Scientist: The starting design is a 72-residue minibinder against a bacterial DUF2383 domain-containing protein.

Target: MKKEDKILVKLNDVFLMNEAIEKTYEKTCEKASNTSTKAFLKEKSLERHNFGEMLQDEIKKFDTNVEESIMTRRRYHLYMKSFSSLLQIENNRDLLNAIYDVELLCIEKYNKLLREINLSLSLCRLLVKQQDNIQNGMRLIKKELVFIK

Starting design: NKLEELAKELKEVIFDKKKSKEVSKKIKDELKKQGKINDEKEVDAWFALEISAYQTQGGDVDILELVEEIAQ

Structure prediction before any mutation:
């Protein structure tokens, strides 16, 4: 598999994960009762929408190839099934811990892509910026978990 | 086959915090022996997410399906 094909596959995976997170956070925000958690989920859902648009712009820069990721529907389904568990969580502490675990998986997916050799400068800068935003959100979750005990 | 046995074991102990971590490590080790792990930290993050989800009874992902997807 060519180097560009490896990057595109992983980039599309990151894109699909962010799409699943966006939808999940939107739905979870509607069901959550804690005001601070709802505000966080709404903000992060809107942020993930923006992430997805910018990632899609980067994906469009790739030429068509044999390994185009049409077969990623199964991967998106996995993300949606895994993340939809948040919708069943009523306890706010448990919900915040689950959100943290989702964000941790996201960080590792960004790391996996960032380890690729020959990322374009624009893509590398975008991924680092998005990952930094995710890490900042994770720090806010940990701070809230300490506050509420 | 071995992975199927471990997946069943994980479901049996999913609510035991210590045992579920031990069994998930066995699954990861078996995947490593089969040469199916691309990223150990990603696998760890997947198991942390799924174990937490099942323990809160909010999870609906089949453990065996997850193991097979991770193995890709």
């Amino acid at each position: 598999m060519k180097k560009e094909d490896k990057i595109l596959v992983k980039l599309n995976d990151v894109f699909l994960m962010n799409e699943a997170i966006e939808k999940t956070y939107e739905k979870t925000c509607e069901k959550a009762s804690n005001t601070s958690t709802k505000a966080f989920l709404k903000e992060k859902s809107l942020e993930r929408h923006n992430f997805g648009e910018m990632l899609q712009d980067e994906i469009k820069k790739f030429d068509t190839n044999v390994e185009e990721s049409i077969m990623t529907r199964r991967r998106y389904h996995l993300y949606m099934k895994s993340f939809s568990s948040l919708l069943q969580i009523e306890n706010n502490r448990d919900l915040l811990n689950a959100i943290y675990d989702v964000e941790l998986l996201c960080i590792e997916k960004y790391n996996k892509l960032l380890r690729e050799i020959n990322l374009s400068l624009s893509l590398c800068r975008l991924l680092v910026k998005q990952q930094d935003n995710i890490q900042n959100g994770m720090r806010l979750i940990k701070k809230e978990l300490v506050f509420i005990k | 086959n071995k992975l199927e046995e471990l997946a069943k074991e994980l479901k049996e102990v999913i609510f035991d915090k210590k045992k579920s971590k031990e069994v998930s490590k066995k699954i990861k080790d078996e995947l490593k022996k089969q040469g199916k792990i691309n990223d150990e930290k990603e696998v760890d993050a997947w198991f942390a997410l799924e174990i937490s989800a099942y323990q809160t009874q909010g999870g609906d992902v089949d453990i065996l399906e997850l193991v097979e997807e991770i193995a890709q």

How does it sit?

Colleague: The structures and binding effects here all come from computation, with nothing measured. The binder leans on its third and fourth helices. In helix 3, Trp46 and Leu49 cover a hydrophobic patch that includes the target's Leu78, Tyr79, Phe83 and Leu105, while Glu50 hydrogen-bonds to target Ser82. Salt bridges flank the patch: binder Asp39 and Glu42 reach target Lys109, Lys112 and Arg115, while Glu65 and Glu69 in helix 4 reach target Lys81 and Arg74. Each round mutates the best binder so far, the parent sequence, and is judged against it.

Scientist: The first round is D39M/L49W. Loop residue Asp39 pairs with target Arg115 but lies near the like-charged Glu108, and Leu49 rests on target Phe83 and Asp101. What happens?

Colleague: The predicted effect is negative, and no reliable pose emerges. The missing salt bridge or tryptophan's bulk could be responsible.

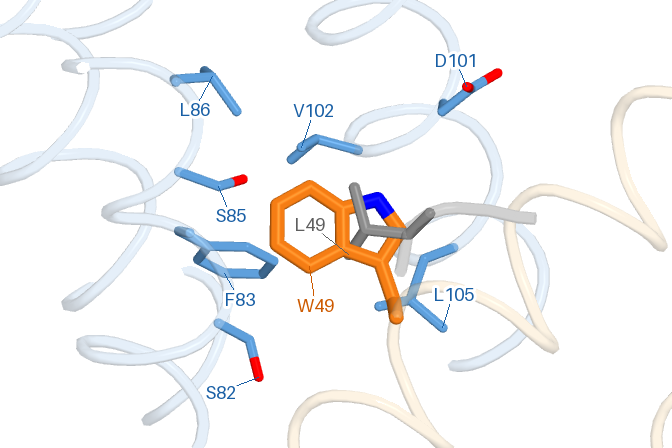
L49W near target Phe83, Asp101 and Val102, with the old side chain gray, the new one orange and target residues blue. Dashes in these pictures mark polar contacts in a single prediction; the text follows the consensus of the predictions, so the two can differ.

Scientist: What about Q57M? Gln57, in a loop, only grazes target Gln88.

Colleague: A predicted loss, with the binder's placement uncertain. So faint an original contact doesn't explain it.

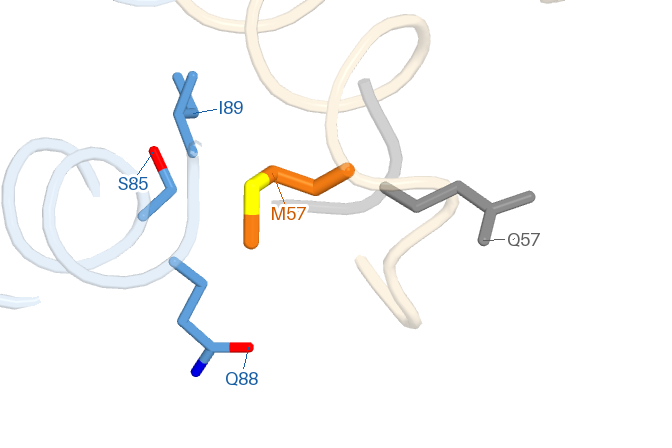
Q57M beside target Ser85, Gln88 and Ile89.

Scientist: And W46Y, where the tryptophan lies against target Leu78, Tyr79 and Leu105?

Colleague: The predicted effect is negative, with no dependable pose. Tyrosine's polar hydroxyl may suit this greasy patch poorly.

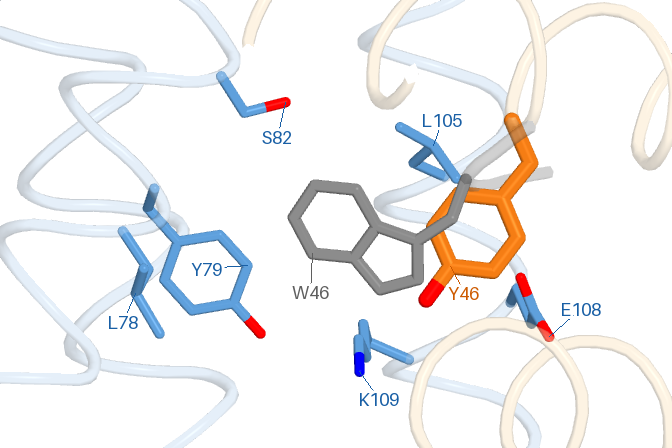
W46Y with target Leu78, Tyr79 and Leu105.

Scientist: G58I changes a loop glycine that has no consistent contact with the target.

Colleague: That gives a predicted loss and an unsettled pose. A branched side chain may restrict a backbone that needs to turn here.

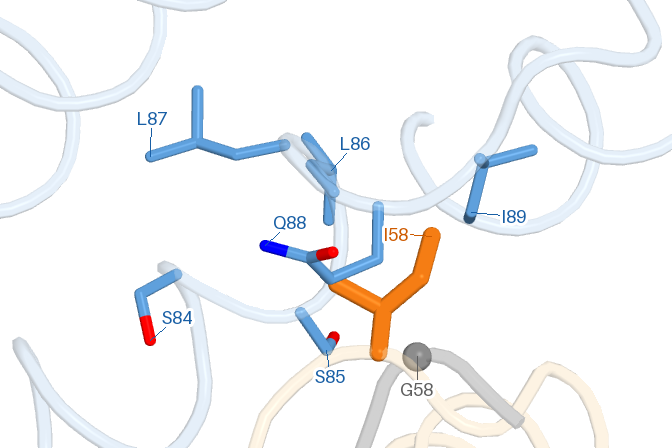
G58I, overlaid on the parent's pose, near target Ser85, Gln88 and Ile89.

Scientist: Q57G removes the side chain that brushes target Gln88. How does it fare?

Colleague: It brings a large predicted gain and enters the parent sequence. Gly57 still only brushes Gln88, but binder Val61 now also contacts target Leu78. Since methionine loses here, glycine's backbone freedom may be what lets the loop settle.

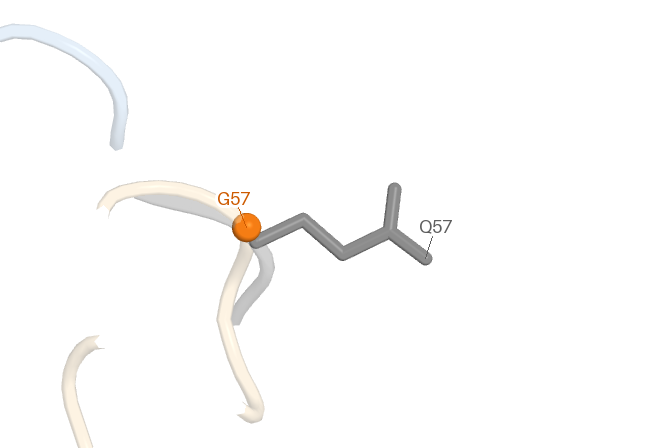
Q57G, with no target residue close enough to draw.

Scientist: Next is L49F. Leu49 now touches target Phe83, Asp101 and Val102.

Colleague: The predicted effect is negative. Phenylalanine keeps those partners and adds target Ser82 and Leu86, so the contacts don't explain the loss. Touching more residues need not mean fitting better.

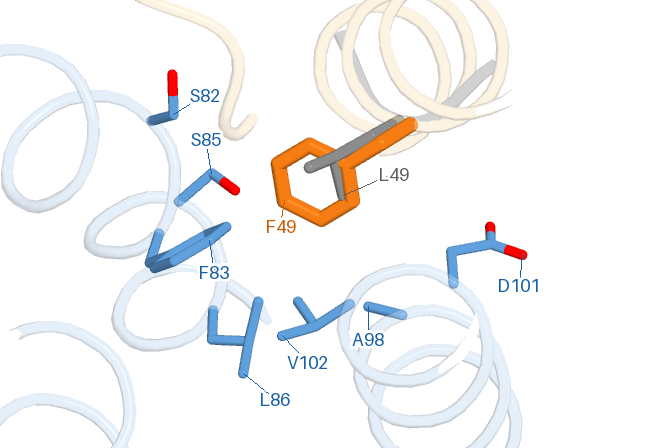
L49F among target Ser82, Phe83, Leu86 and Val102.

Scientist: What of G58L/D60Y in the loop? Gly58 skims target Ser85 and Gln88, and Asp60 skims target Lys81.

Colleague: A large predicted loss. Leu58 lies against target Ser85, Gln88 and Ile89, and Tyr60 against Ser84 and Ser85. As with G58I, giving up glycine may strain the loop, though D60Y could contribute too.

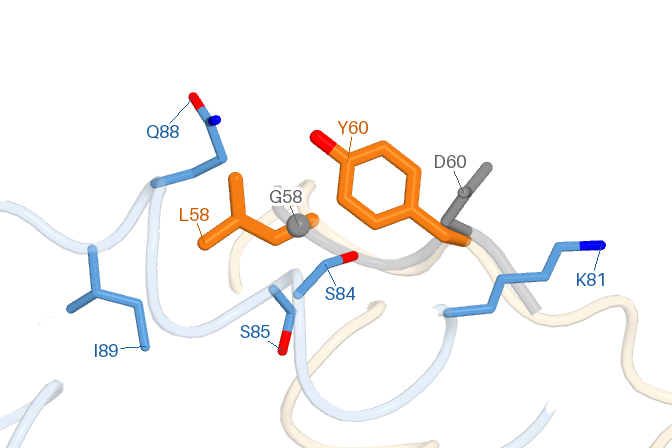
G58L/D60Y with target Ser84, Ser85, Gln88 and Ile89.

Scientist: And N38D/T56L? Loop residue Asn38 lightly touches target Lys112, as Thr56 in helix 3 does target Ile89.

Colleague: The predicted effect is strongly negative, and the binder has no clear placement. An acid near lysine and a leucine near isoleucine both look reasonable, so the cause is unclear.

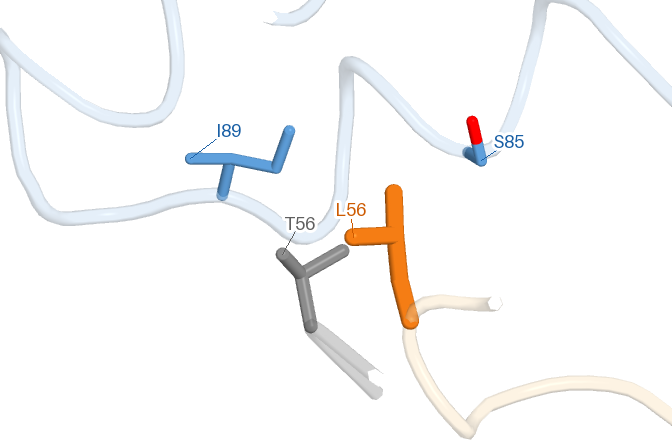
T56L, overlaid on the parent's pose, near target Ser85 and Ile89.

Scientist: E69R reverses a charge in helix 4. Glu69 now forms salt bridges with target Arg74 and Arg75, makes a backbone hydrogen bond with Arg75 and rests on Leu78.

Colleague: The predicted loss is large. Arg69 merely grazes target Ser82. Binder Trp46 and Val61 both lose target Leu78, and Val61 also loses Lys81. Repulsion from the target's arginines probably disturbs the neighboring packing.

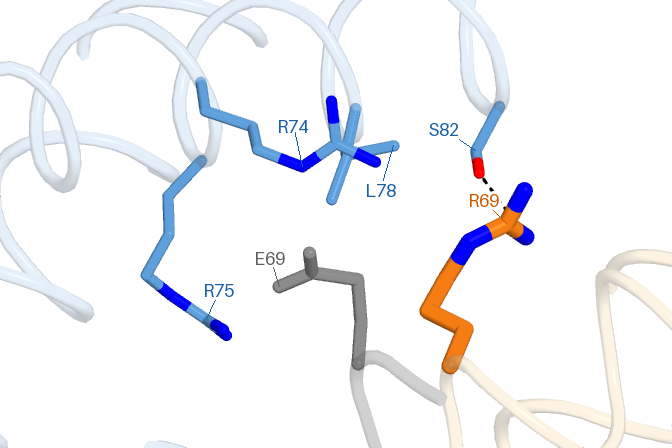
E69R with target Arg74, Arg75, Leu78 and Ser82.

Scientist: V61R/E69K changes that same glutamate along with loop residue Val61, which sits on target Leu78, Lys81 and Ser82.

Colleague: Another large predicted loss. Arg61 hydrogen-bonds to the backbone of target Lys81, and Lys69 keeps only target Leu78. Both bring positive charge to an already positive surface, a likely cost.

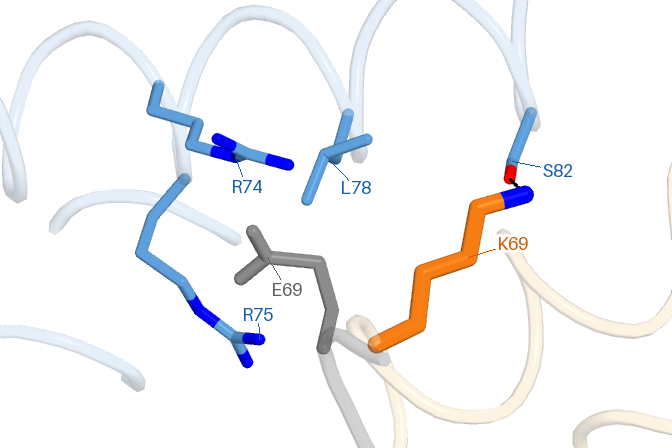
E69K near target Arg74, Arg75 and Leu78.

Scientist: How about D39E/E69Q? Asp39 pairs with target Arg115, and Glu69 with target Arg74 and Arg75.

Colleague: The predicted effect is strongly negative. Glu39 keeps its bridge and touches target Lys112. Gln69 hydrogen-bonds to Arg75 and stays on Leu78, but forms no salt bridges. Binder Leu49 loses target Val102, and Val61 loses target Leu78. Removing the charge at 69 without adding packing may hurt, though neither mutation is isolated.

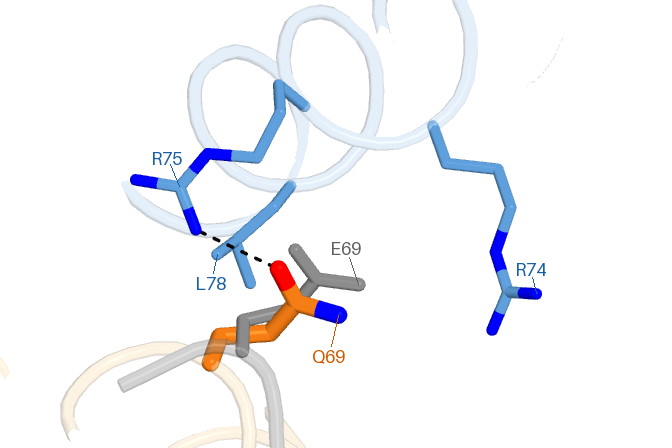
E69Q beside target Arg74, Arg75 and Leu78.

Scientist: W46Y/L49Y changes both central residues, Trp46 on target Leu78, Tyr79 and Leu105, and Leu49 on target Phe83, Asp101 and Val102.

Colleague: It yields a large predicted loss and no trustworthy pose. Burying two hydroxyls in a mostly nonpolar patch may be costly.

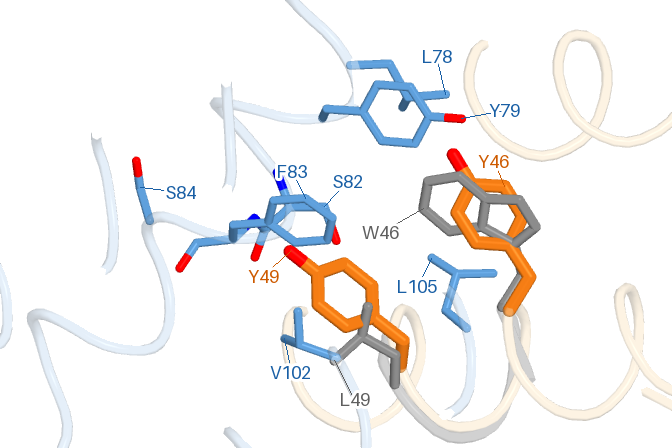
W46Y/L49Y, overlaid on the parent's pose, with target Tyr79, Phe83 and Leu105.

Scientist: Then comes A45Q/L49F/E50N/E69L. Ala45 touches target Leu105, Leu49 sits by target Phe83, Glu50 bonds to target Ser82, and Glu69 pairs with the two arginines.

Colleague: The predicted effect is positive, so all four join the parent sequence. Gln45 skims target Leu104, Leu105 and Glu108. Phe49 reaches target Phe83, Leu86, Ala98, Asp101, Val102 and Leu105, and Asn50 keeps the Ser82 bond. Leu69 retains the backbone bond with Arg75 and lies on target Leu78 and Tyr79, although binder Trp46 and Val61 lose Leu78. Hydrophobic packing may make up for the salt bridges. L49F alone is a loss, so its companions evidently matter, but none can be singled out.

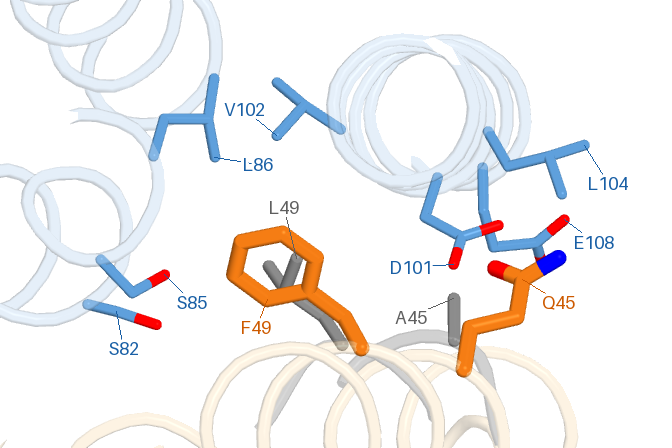
A45Q/L49F with target Leu86, Val102, Leu104 and Glu108.

Scientist: What does D39K/W46Y/F49Y/L69K do? Asp39 bridges to target Arg115, and Trp46 now touches target Met17, Tyr79, Phe83 and Leu105. Phe49 and Leu69 sit as you just described.

Colleague: It produces a large predicted loss, leaving the pose unresolved. The paired tyrosines and the lysines near target arginines are all plausible causes.

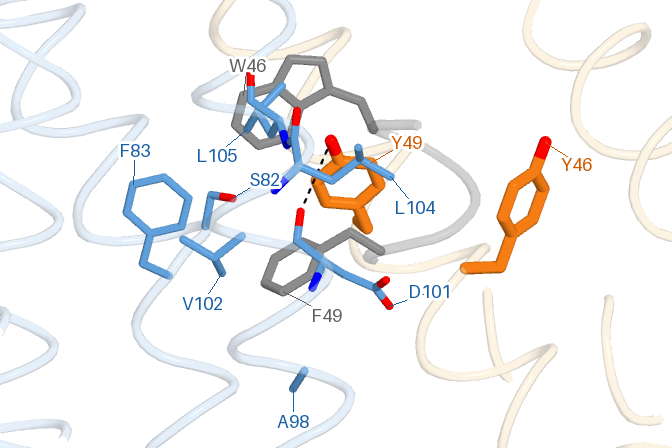
W46Y/F49Y near target Phe83, Val102 and Leu105.

Scientist: And D39N/F49L/E65K/E68G? Besides Asp39 at target Arg115 and Phe49 in the patch, it changes two helix 4 acids. Glu65 pairs with target Arg74 and Lys81, and Glu68 with Arg74.

Colleague: The predicted effect is strongly negative, without a reliable placement. Removing three salt-bridging acids probably weakens the modelled attraction, and leucine may fill position 49 less well in this setting.

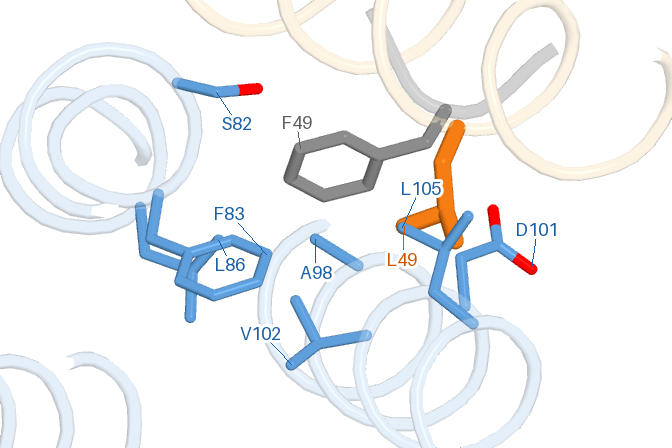
F49L, overlaid on the parent's pose, among target Phe83, Leu86 and Val102.

Scientist: W46F/F49Y/N50A/L69F alters both aromatics by target Phe83, the asparagine bonded to target Ser82, and the leucine on target Leu78 and Tyr79.

Colleague: The predicted loss is large, and the pose is uncertain. Alanine cannot make the side-chain hydrogen bond, and the new rings may fit poorly, but these effects can't be separated.

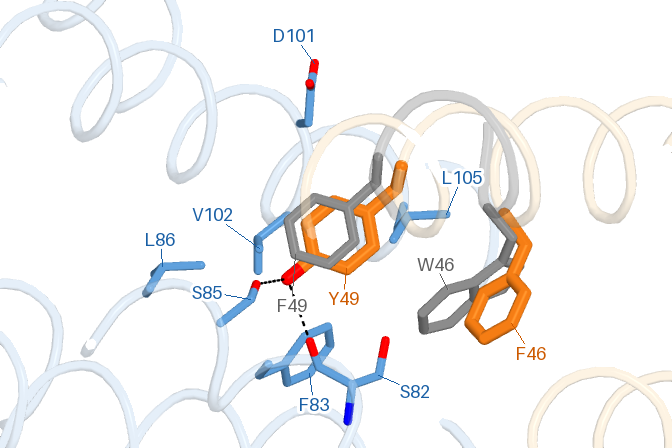
W46F/F49Y with target Ser82, Phe83 and Leu105.

Scientist: What about D39K/Q45I/E68L/L69R? Asp39 and Glu68 pair with target Arg115 and Arg74, Gln45 skims target Leu105, and Leu69 covers target Leu78 and Tyr79.

Colleague: A large predicted loss, with no convincing pose. Two acids vanish and two positive charges arrive near target arginines, which suggests repulsion.

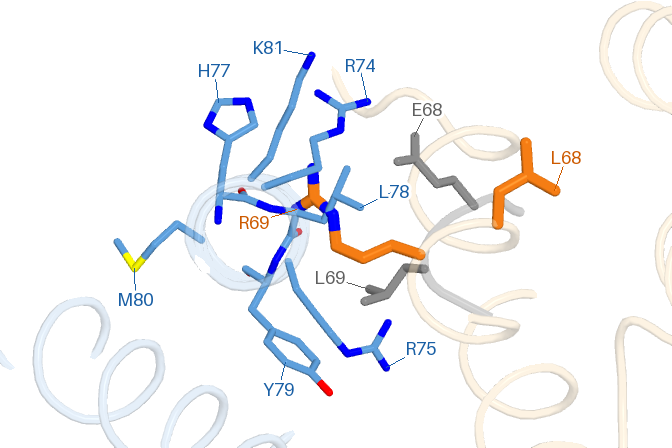
E68L/L69R, overlaid on the parent's pose, near target Arg74, Arg75 and Leu78.

Scientist: K41E/W46M lies in helix 3. Lys41 hardly reaches target Glu108, while Trp46 contacts target Met17, Tyr79, Phe83 and Leu105.

Colleague: This is a predicted gain, and both pass into the parent sequence. Met46 rests on target Leu78, Tyr79 and Leu105, while Glu41 sits near the like-charged target Glu108. Binder Asp39 leaves Glu108 and pairs with target Lys112. Binder Glu42 gains a bridge to target Arg75, though it also nears target Asp13. Flexible, nonpolar methionine may let the helix settle differently, but K41E could also drive the shift.

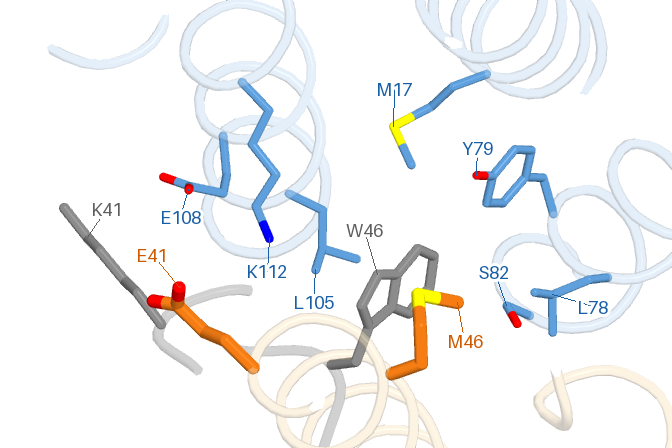
K41E/W46M with target Leu78, Tyr79, Leu105 and Glu108.

Scientist: And M46Y/E68L? Met46 has that hydrophobic seat, and Glu68 now makes a backbone hydrogen bond with target Arg74.

Colleague: The predicted effect is negative. Tyr46 keeps methionine's partners and adds target Ser82, but Leu68 makes no lasting contact. The lost bond may matter, as may tyrosine, which also loses alone in W46Y.

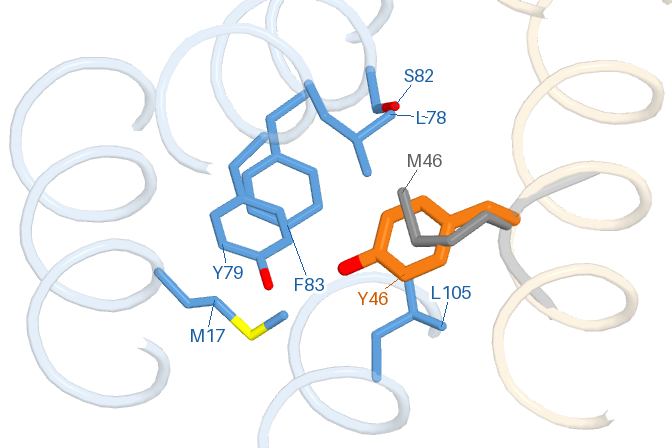
M46Y among target Leu78, Tyr79, Ser82 and Leu105.

Scientist: Which design comes out best overall?

Colleague: The one carrying K41E/A45Q/W46M/L49F/E50N/Q57G/E69L, a large predicted gain over the start, with a confidently modelled interface.

Final design: NKLEELAKELKEVIFDKKKSKEVSKKIKDELKKQGKINDEEEVDQMFAFNISAYQTGGGDVDILELVELIAQ

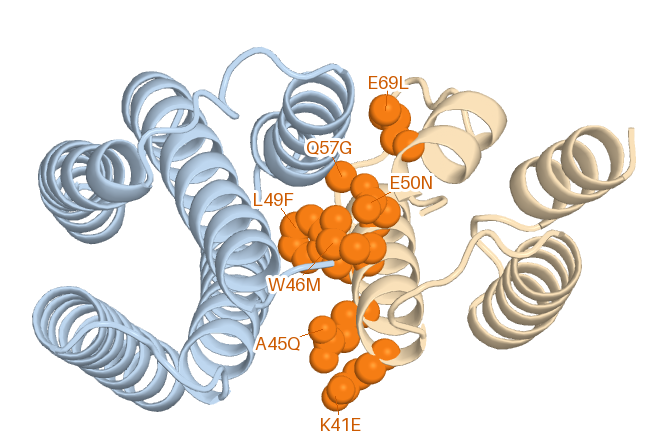
The whole final complex, with the target pale blue, the binder pale orange and side chains that differ from the start as orange spheres.

Scientist: So what does this target want from a binder?

Colleague: The predictions favor a nonpolar center with acidic edges. Binder Met46 covers target Leu78, Tyr79 and Leu105, and Phe49 covers target Phe83, Val102 and Leu105. Position 50 supplies a polar side chain for target Ser82, and Thr56 rests on target Ile89 and Asp94. Position 69 accommodates an acid facing the arginines or a leucine, which ends up against target His77, Leu78 and Lys81. At the edges, binder Asp39 pairs with target Lys112, Glu42 with target Arg75 and Lys109, and Glu65 with target Lys81, while Glu68 bonds to target Arg74.

They also favor glycine at loop positions 57 and 58. Q57G is the only mutation with a predicted gain on its own; the others are supported only in combination. They disfavor tyrosine at 46 and positive charge in helix 4, especially at 69. Tyrosine at 49 and replacements for Asp39 appear only in losing combinations, so both deserve caution.